A tryptophan on one helix of the target, the exonuclease domain of mouse mitochondrial oligoribonuclease, marks a site that mixes hydrophobic patches with acidic side chains. A 77-residue minibinder meets this site mainly through its first and fourth helices.

Target sequence: MVWVDLEMTGLDIEKDQIIEMACLITDSDLNILAEGPNLIIKQPDELLDSMSDWCKEHHGKSGLTKAVKESTVTLQQAEYEFLSFVRQQTPPGLCPLAGNSVHADKKFLDKHMPQFMKHLHYRIIDVSTVKELCRRWYPEDYEFAPKKAASHRALDDISESIKEL

Starting binder sequence: SAAQALVKFLFIVFGVPDEEIRRELEEAAENGEEGLERYADRVEEDDDDDDDESEEKRGFKRLLAKVIKHFLRLLRR

Predicted starting complex, target first:
């Protein structure tokens, strides 16, 4: 399984761009097989300045906006590095894309990293589908599900869960 | 095993804030689906006897127990 976590300038596929990407590989038993790059992708200052107030605040507080402005990694270089990584770790066409709300990430990857996406199987493993099922099955108990910290990334959760001895 | 994979998957779905919960579920999963079911039954039968365990932690354990049993029933029919 190819687990990804993206940060974008917004959710509008027509005007928004990828600014951060991380990846890791697991087997079907969720053992980590390889940890991939975590890259901050350069975008024009004009695009960053045009983000919504929520995005500006969120990415400003995390330091991501500053890191994007200082990055030297282009989108093309990032795709090359992620594609090189997944080619080393997985057979072509076999592994699905996985993550939290990964259907949104897939839209951006299909548009902006099509060579990376060609290496993957067409199906996805979206963790949010299971959360939604649990919320509907046990609505009262679901209120006790851990509140995810806004800054807590899906990839950090996956890695932390597996690496804890 | 499928039981161990289910536990890891649920940790990814919900996040795992507490090492005790993680350890208890991982140990239960070592005994397969029956081990998970016994754990889930104990959690659902357990009362409020622990004063050091927060309401949030107990509530989350009950959610996990219900979800585990739900998936096991679906797999068995």
């Amino acid at each position: 399984m190819v687990w990804v976590d993206l940060e974008m300038t917004g959710l509008d596929i027509e005007k928004d761009q990828i600014i951060e990407m991380a990846c890791l590989i697991t087997d079907s038993d969720l053992n980590i097989l390889a940890e991939g790059p975590n890259l901050i992708i350069k975008q024009p200052d004009e695009l960053l300045d045009s983000m919504s107030d929520w995005c500006k605040e969120h990415h400003g507080k995390s330091g991501l906006t500053k890191a994007v402005k200082e990055s030297t990694v282009t989108l093309q270089q990032a795709e090359y590095e992620f594609l090189s990584f997944v080619r080393q770790q997985t057979p072509p066409g076999l592994c699905p894309l996985a993550g939290n709300s990964v259907h949104a990430d897939k839209k951006f990857l299909d548009k902006h990293m099509p060579q990376f996406m060609k290496h993957l199987h067409y199906r996805i493993i979206d963790v949010s589908t299971v959360k939604e099922l649990c919320r509907r099955w046990y609505p009262e108990d679901y209120e006790f599900a851990p509140k995810k910290a806004a800054s807590h990334r899906a990839l950090d959760d996956i890695s932390e869960s597996i690496k804890e001895l | 095993s499928a039981a161990q994979a289910l536990v890891k998957f649920l940790f990814i779905v919900f996040g795992v804030p507490d090492e005790e919960i993680r350890r208890e579920l991982e140990e239960a999963a070592e005994n397969g689906e029956e081990g998970l079911e016994r754990y889930a039954d104990r959690v659902e039968e357990d009362d409020d006897d622990d004063d050091d365990e927060s309401e949030e932690k107990r509530g989350f354990k009950r959610l996990l127990a219900k979800v585990i049993k739900h998936f096991l029933r679906l797999l068995r029919r």

Every structure here, and every gain, loss or tie, is computed rather than measured. Each candidate is built from and compared with the template, the best design so far. Residues belong to the binder unless marked as the target's.

## Candidate 1

What follows from changing Lys8 to Ile and Val13 to Met in helix 1?

Result: Predicted affinity holds steady, so the template stays. Ile8 trades a hydrogen bond to target Asn31 for packing against target Ile162 and Leu165, while Met13 adds a backbone hydrogen bond to target Lys131. Gains and losses may cancel.

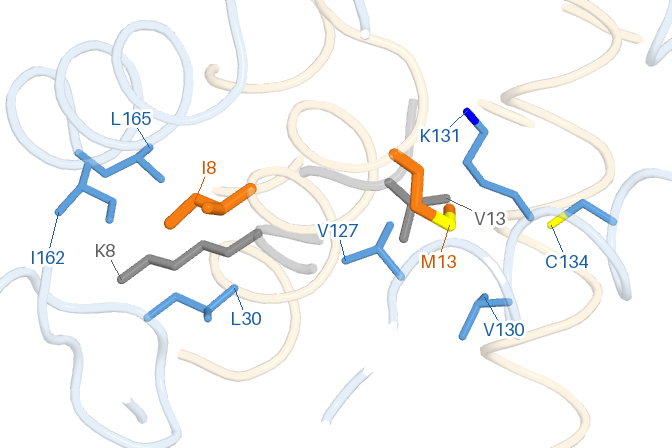
Lys8 to Ile and Val13 to Met, with old side chains gray, new ones orange, and target residues including Leu30, Lys131 and Leu165 blue. Dashes in these pictures mark polar contacts in a single prediction; a bond that most other predictions lack is treated as absent in the text.

## Candidate 2

How does the binder fare with Arg22 to Glu in helix 2, plus Lys66 to Ala and His70 to Phe in helix 4?

Result: Predicted affinity decreases. Salt bridges to target Glu164 and Asp141 disappear, as does a hydrogen bond to target Tyr138. Glu22 also brings negative charge close to target Glu164.

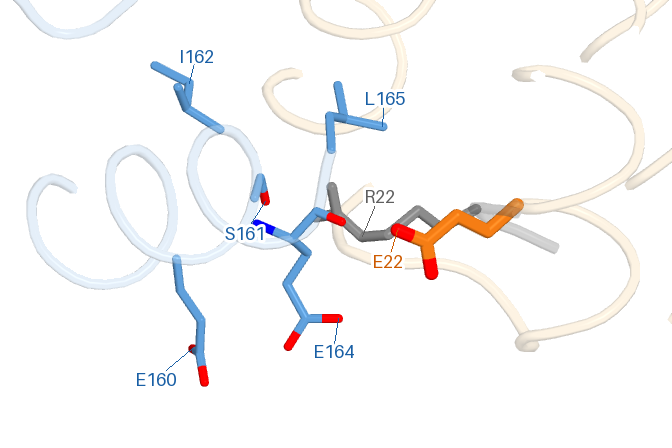
Arg22 to Glu beside target Glu160 and Glu164.

## Candidate 3

What about Ile12 to Val, Arg22 to Asn and Phe71 to Tyr?

Result: Predicted affinity decreases, and no reliable pose emerges to explain why. In the template, Ile12 nestles against target Trp3, Val127 and Ile158, and Phe71 against target Val130 and Trp137. Smaller or more polar side chains may suit these patches less well.

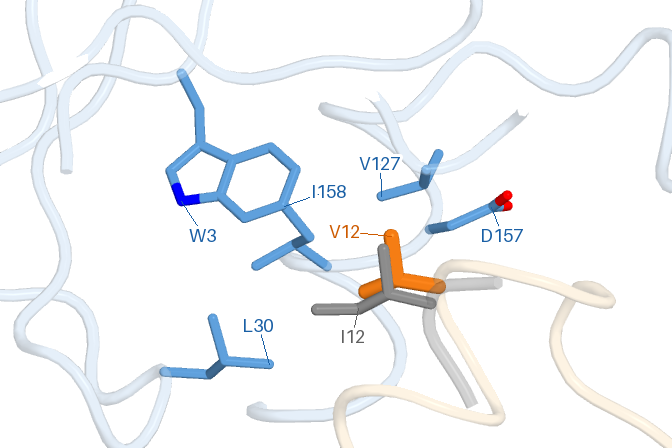
Ile12 to Val among target Trp3, Val127 and Ile158.

## Candidate 4

Where do Lys8 to Asn, Val67 to Trp and His70 to Tyr lead?

Result: Predicted affinity decreases sharply, and the binder's placement is uncertain. Val67 ordinarily rests against target Cys134 and Tyr138, where tryptophan may be too bulky.

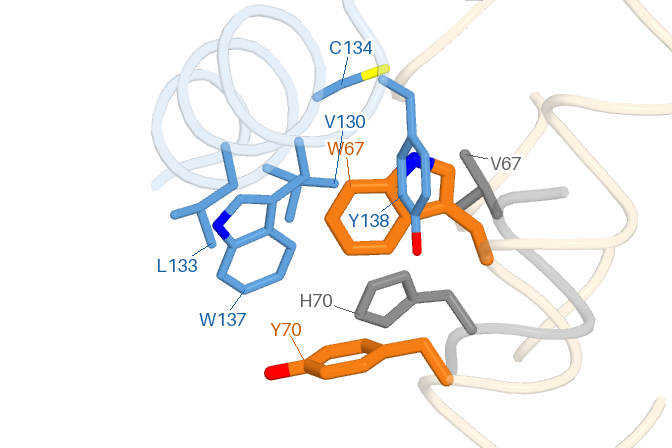
Val67 to Trp and His70 to Tyr near target Cys134, Trp137 and Tyr138.

## Candidate 5

What do Glu55 to Lys and His70 to Lys do in helix 4?

Result: Predicted affinity is essentially unchanged. Lys55 keeps only a glancing contact with target Phe144. Lys70 still lies against target Trp137 but loses the hydrogen bond to target Tyr138, suggesting that bond is dispensable.

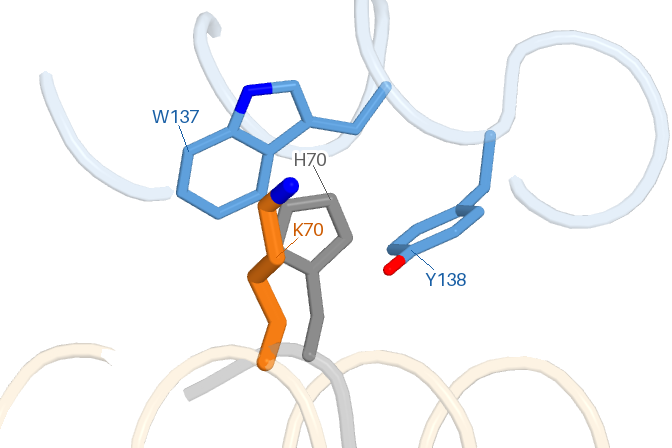
His70 to Lys beside target Trp137 and Tyr138.

## Candidate 6

And if the changes are His70 to Leu and Leu74 to Ala?

Result: Predicted affinity stays level. Leu70 maintains contact with target Trp137, whereas the short Ala74 no longer reaches it. This end of helix 4 seems tolerant.

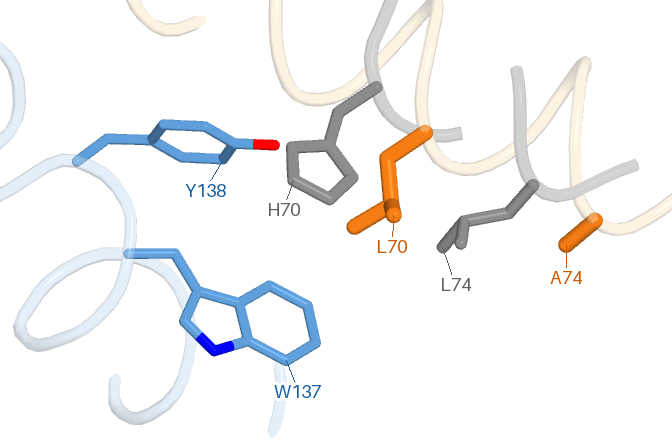
His70 to Leu and Leu74 to Ala by target Trp137 and Tyr138.

## Candidate 7

How do Lys8 to Ser, Arg22 to Gln and Glu55 to Trp compare with the template?

Result: Predicted affinity decreases slightly. Ser8 loses the hydrogen bond to target Asn31 and only grazes target Leu30, and neutral Gln22 gives up the salt bridge to target Glu164. Trp55 preserves contact with target Phe144.

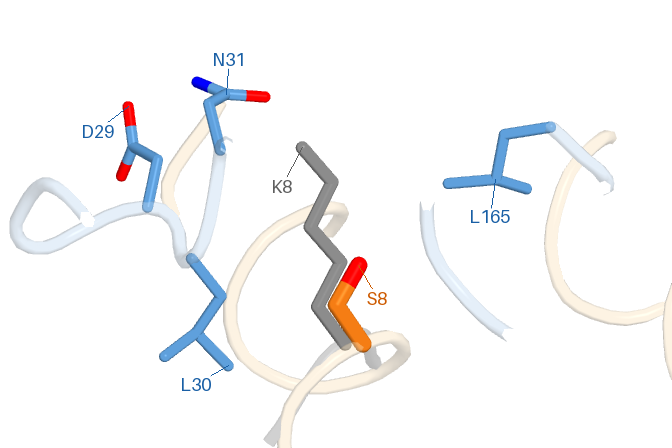
Lys8 to Ser near target Leu30 and Asn31.

## Candidate 8

What happens when Arg22 to Glu is paired with His70 to Tyr?

Result: Predicted affinity hardly moves. Glu22 faces the like charge of target Glu164, and Tyr70 stays against target Trp137. Candidate 2 loses similar contacts, so its decrease may owe more to removing Lys66, though that change is never tested alone.

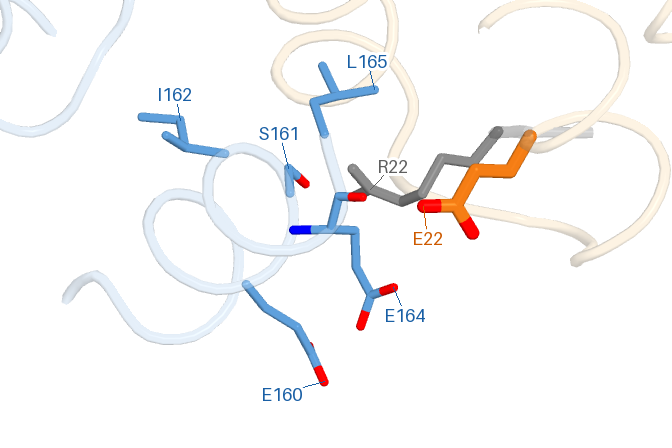
Arg22 to Glu with target Glu160, Ser161 and Glu164.

## Candidate 9

What comes of Phe11 to Met, Arg22 to Glu and Val67 to Ile?

Result: Predicted affinity remains about the same, again despite losing the salt bridge to target Glu164. Met11 merely brushes target Ser161, as phenylalanine does, and Ile67 retains target Cys134 while leaving target Tyr138.

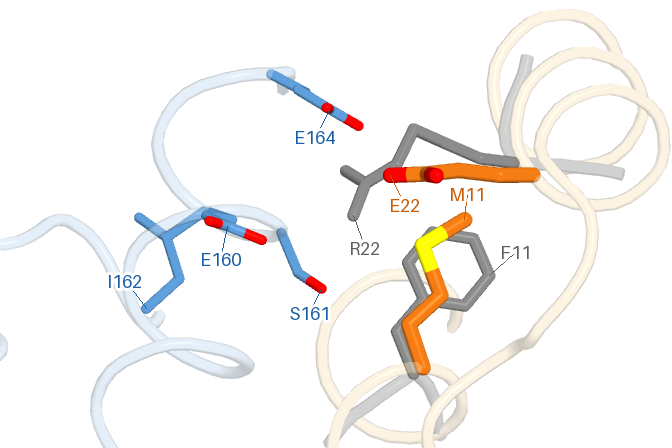
Phe11 to Met and Arg22 to Glu near target Ser161 and Glu164.

## Candidate 10

How does the design respond to Lys8 to Arg and Phe9 to Leu?

Result: Predicted affinity increases, and this becomes the template. Arg8 keeps lysine's contacts with target Leu30 and Asn31 and adds a hydrogen bond to the backbone of target Asp29. Leu9 stays against target Leu30 but leaves target Val130. Arginine's several hydrogen-bond donors plausibly suit this loop, although either change could be responsible.

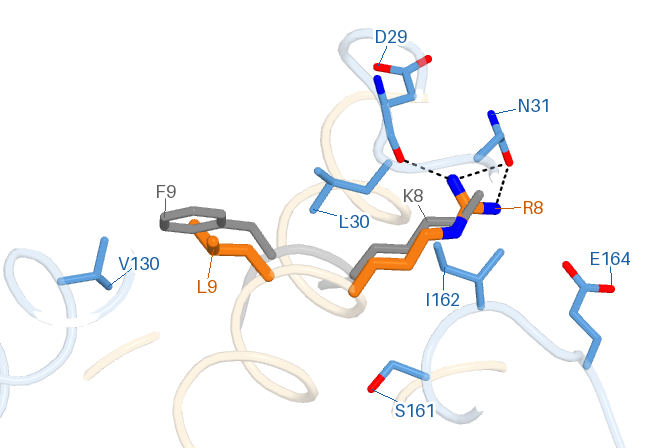
Lys8 to Arg and Phe9 to Leu by target Asp29, Leu30, Asn31 and Val130.

## Candidate 11

What is the effect of Phe11 to Met with Leu63 to Phe?

Result: Predicted affinity holds steady. Met11 reaches target Leu165, and Phe63, in helix 4, exchanges target Ala145 for target Cys134 and Tyr138. The added packing brings no evident benefit.

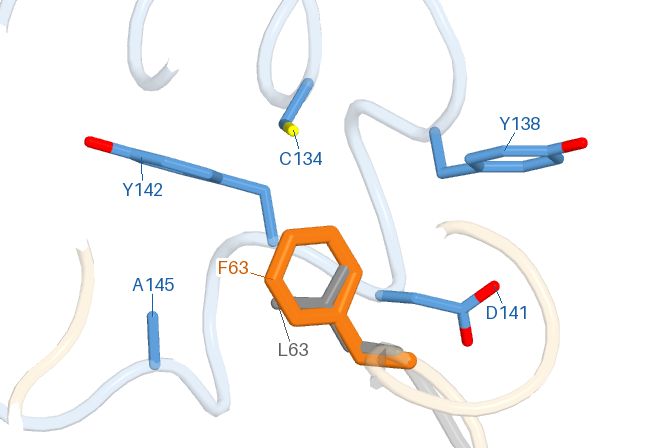
Leu63 to Phe among target Cys134, Tyr138 and Tyr142.

## Candidate 12

What about Val13 to Thr, with Gly15 to Asn in the adjoining loop?

Result: Predicted affinity shows little change. Asn15 forms a hydrogen bond to target Asp157 where glycine has no lasting contact. Thr13 loses touch with target Val127, perhaps offsetting that gain.

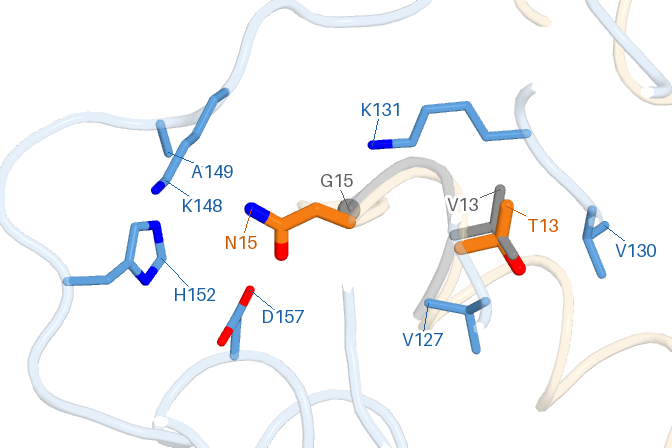
Val13 to Thr and Gly15 to Asn near target Val127, Lys131 and Asp157.

## Candidate 13

Where do Arg8 to Ile, Leu9 to Met and Arg22 to Lys take the design?

Result: Predicted affinity decreases greatly. Ile8 cannot make arginine's hydrogen bonds to target Asp29 and Asn31, though Met9 keeps target Leu30 and Lys22 pairs with target Glu164. The lost bonds may matter, but Ile8 is tolerated in candidate 1, so the contacts explain this only partly.

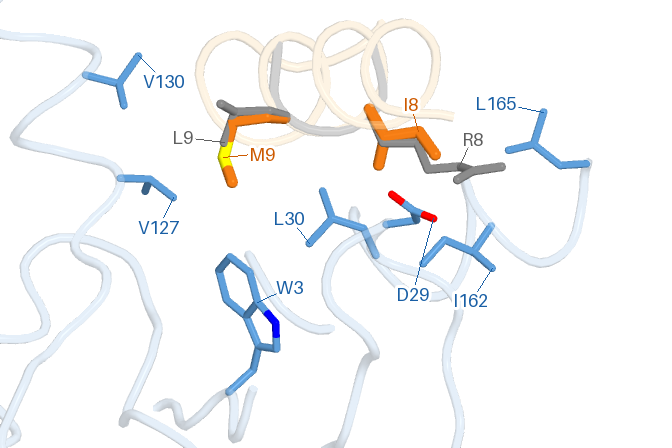
Arg8 to Ile and Leu9 to Met near target Asp29, Leu30 and Leu165.

## Candidate 14

How do Gly15 to Asn and Leu63 to Phe behave together?

Result: Predicted affinity is about the same. Asn15 gains contact with target Asp157 and Phe63 again shifts toward target Cys134 and Tyr138, while Ile12 slips away from target Val127.

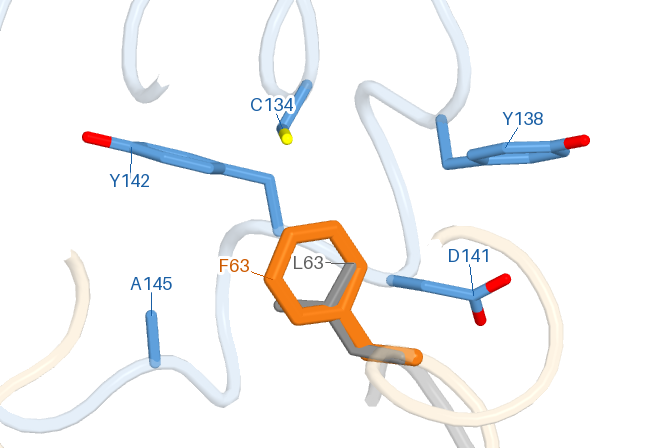
Leu63 to Phe beside target Tyr138, Asp141 and Ala145.

## Candidate 15

What if Gly15 to Asn comes with Glu26 to Ile in helix 2?

Result: Predicted affinity increases slightly, and both changes enter the template. Asn15 only skims target Lys148 and Asp157. Ile26 settles against target Glu164 and Leu165, which glutamate scarcely reaches. Replacing an acid with a hydrophobic group probably suits those neighbours.

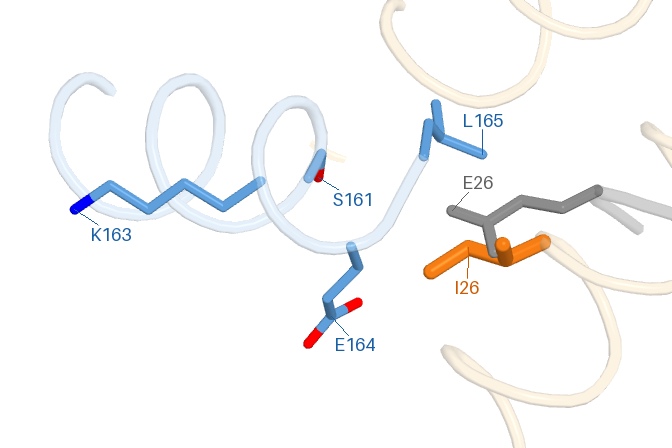
Glu26 to Ile beside target Glu164 and Leu165.

## Candidate 16

What follows from Phe11 to Met, Val13 to Thr and Pro17 to Gln?

Result: Predicted affinity increases, and all three are carried forward. Met11 moves from target Ser161 to target Leu165, and Thr13 keeps target Val130 and Lys131. In the loop, Gln17 swaps contact with target Pro146 for a hydrogen bond to target Asp157. The first two changes appear in earlier ties, which hints at Gln17 without isolating it.

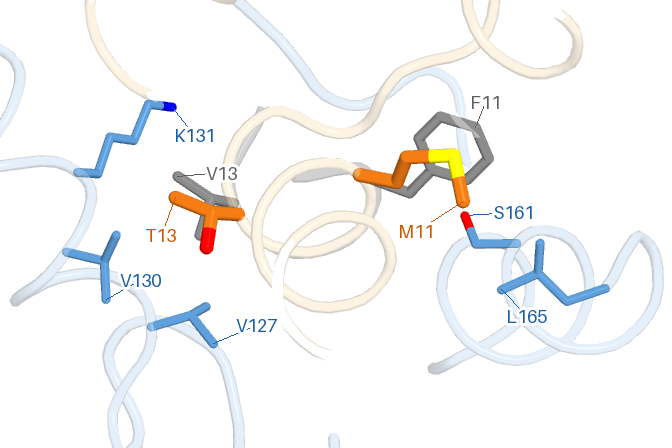
Phe11 to Met and Val13 to Thr near target Val130, Lys131 and Leu165.

## Candidate 17

How does the binder fare with Met11 to Phe, Asn15 to Tyr and Val67 to Phe?

Result: There is a large decrease in predicted affinity. Phe11 keeps target Leu165, but Tyr15 hydrogen-bonds to target Asn100 instead of target Asp157. Phe67 leaves target Tyr138 for target Val130 and Trp137. As in candidate 4, a large ring at position 67 may disturb the fit.

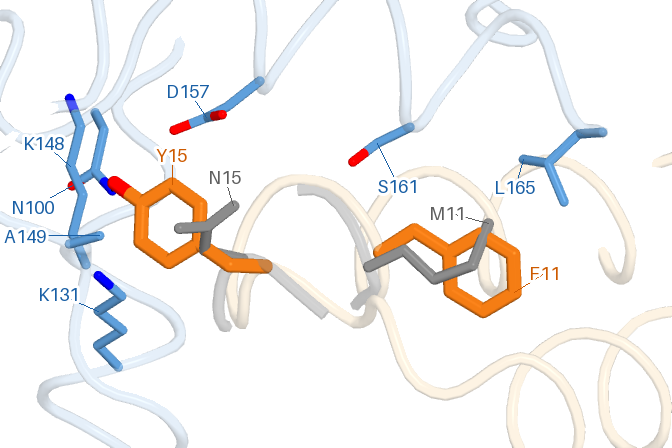
Met11 to Phe and Asn15 to Tyr near target Asn100, Asp157 and Leu165.

## The final design

Candidate 16 is the best overall, with predicted affinity far above the starting binder's and an interface modelled with moderate confidence.

Final binder sequence: SAAQALVRLLMITFNVQDEEIRRELIEAAENGEEGLERYADRVEEDDDDDDDESEEKRGFKRLLAKVIKHFLRLLRR

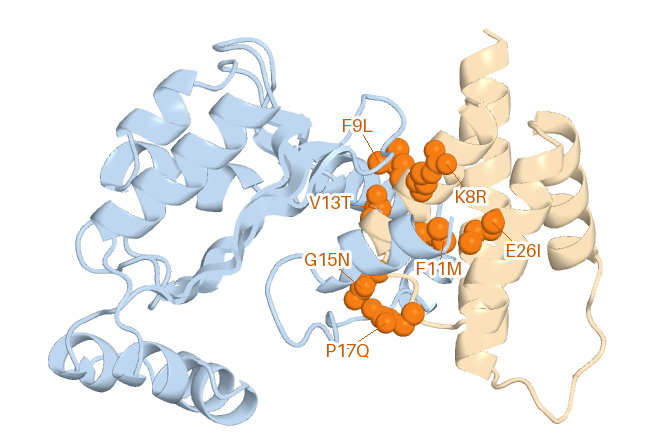
The final complex, with the target pale blue, the binder pale orange and side chains that differ from the start as orange spheres.

The predictions favor a hydrophobic centre with polar contacts around it. Ile12 sits against target Trp3, Val127 and Ile158, while Phe14, Leu63, Val67 and Phe71 cover the target surface from Val130 to Ala145. At the edges, the favored design uses Arg8, alongside Leu9, to bond with target Asp29 and Asn31, and the amides of Asn15 and Gln17 to bond with target Asp157. Hydrophobic Met11 and Ile26 meet target Leu165, and positive Lys66 pairs with target Asp141.

Because the changes come in groups, these preferences are inferences. Positions 70 and 74 appear forgiving, and the Arg22 salt bridge seems optional. The predictions argue against large aromatic rings at position 67, and suggest caution about shrinking Ile12, removing the charge of Lys66 or giving up the long hydrogen-bond donor at position 8.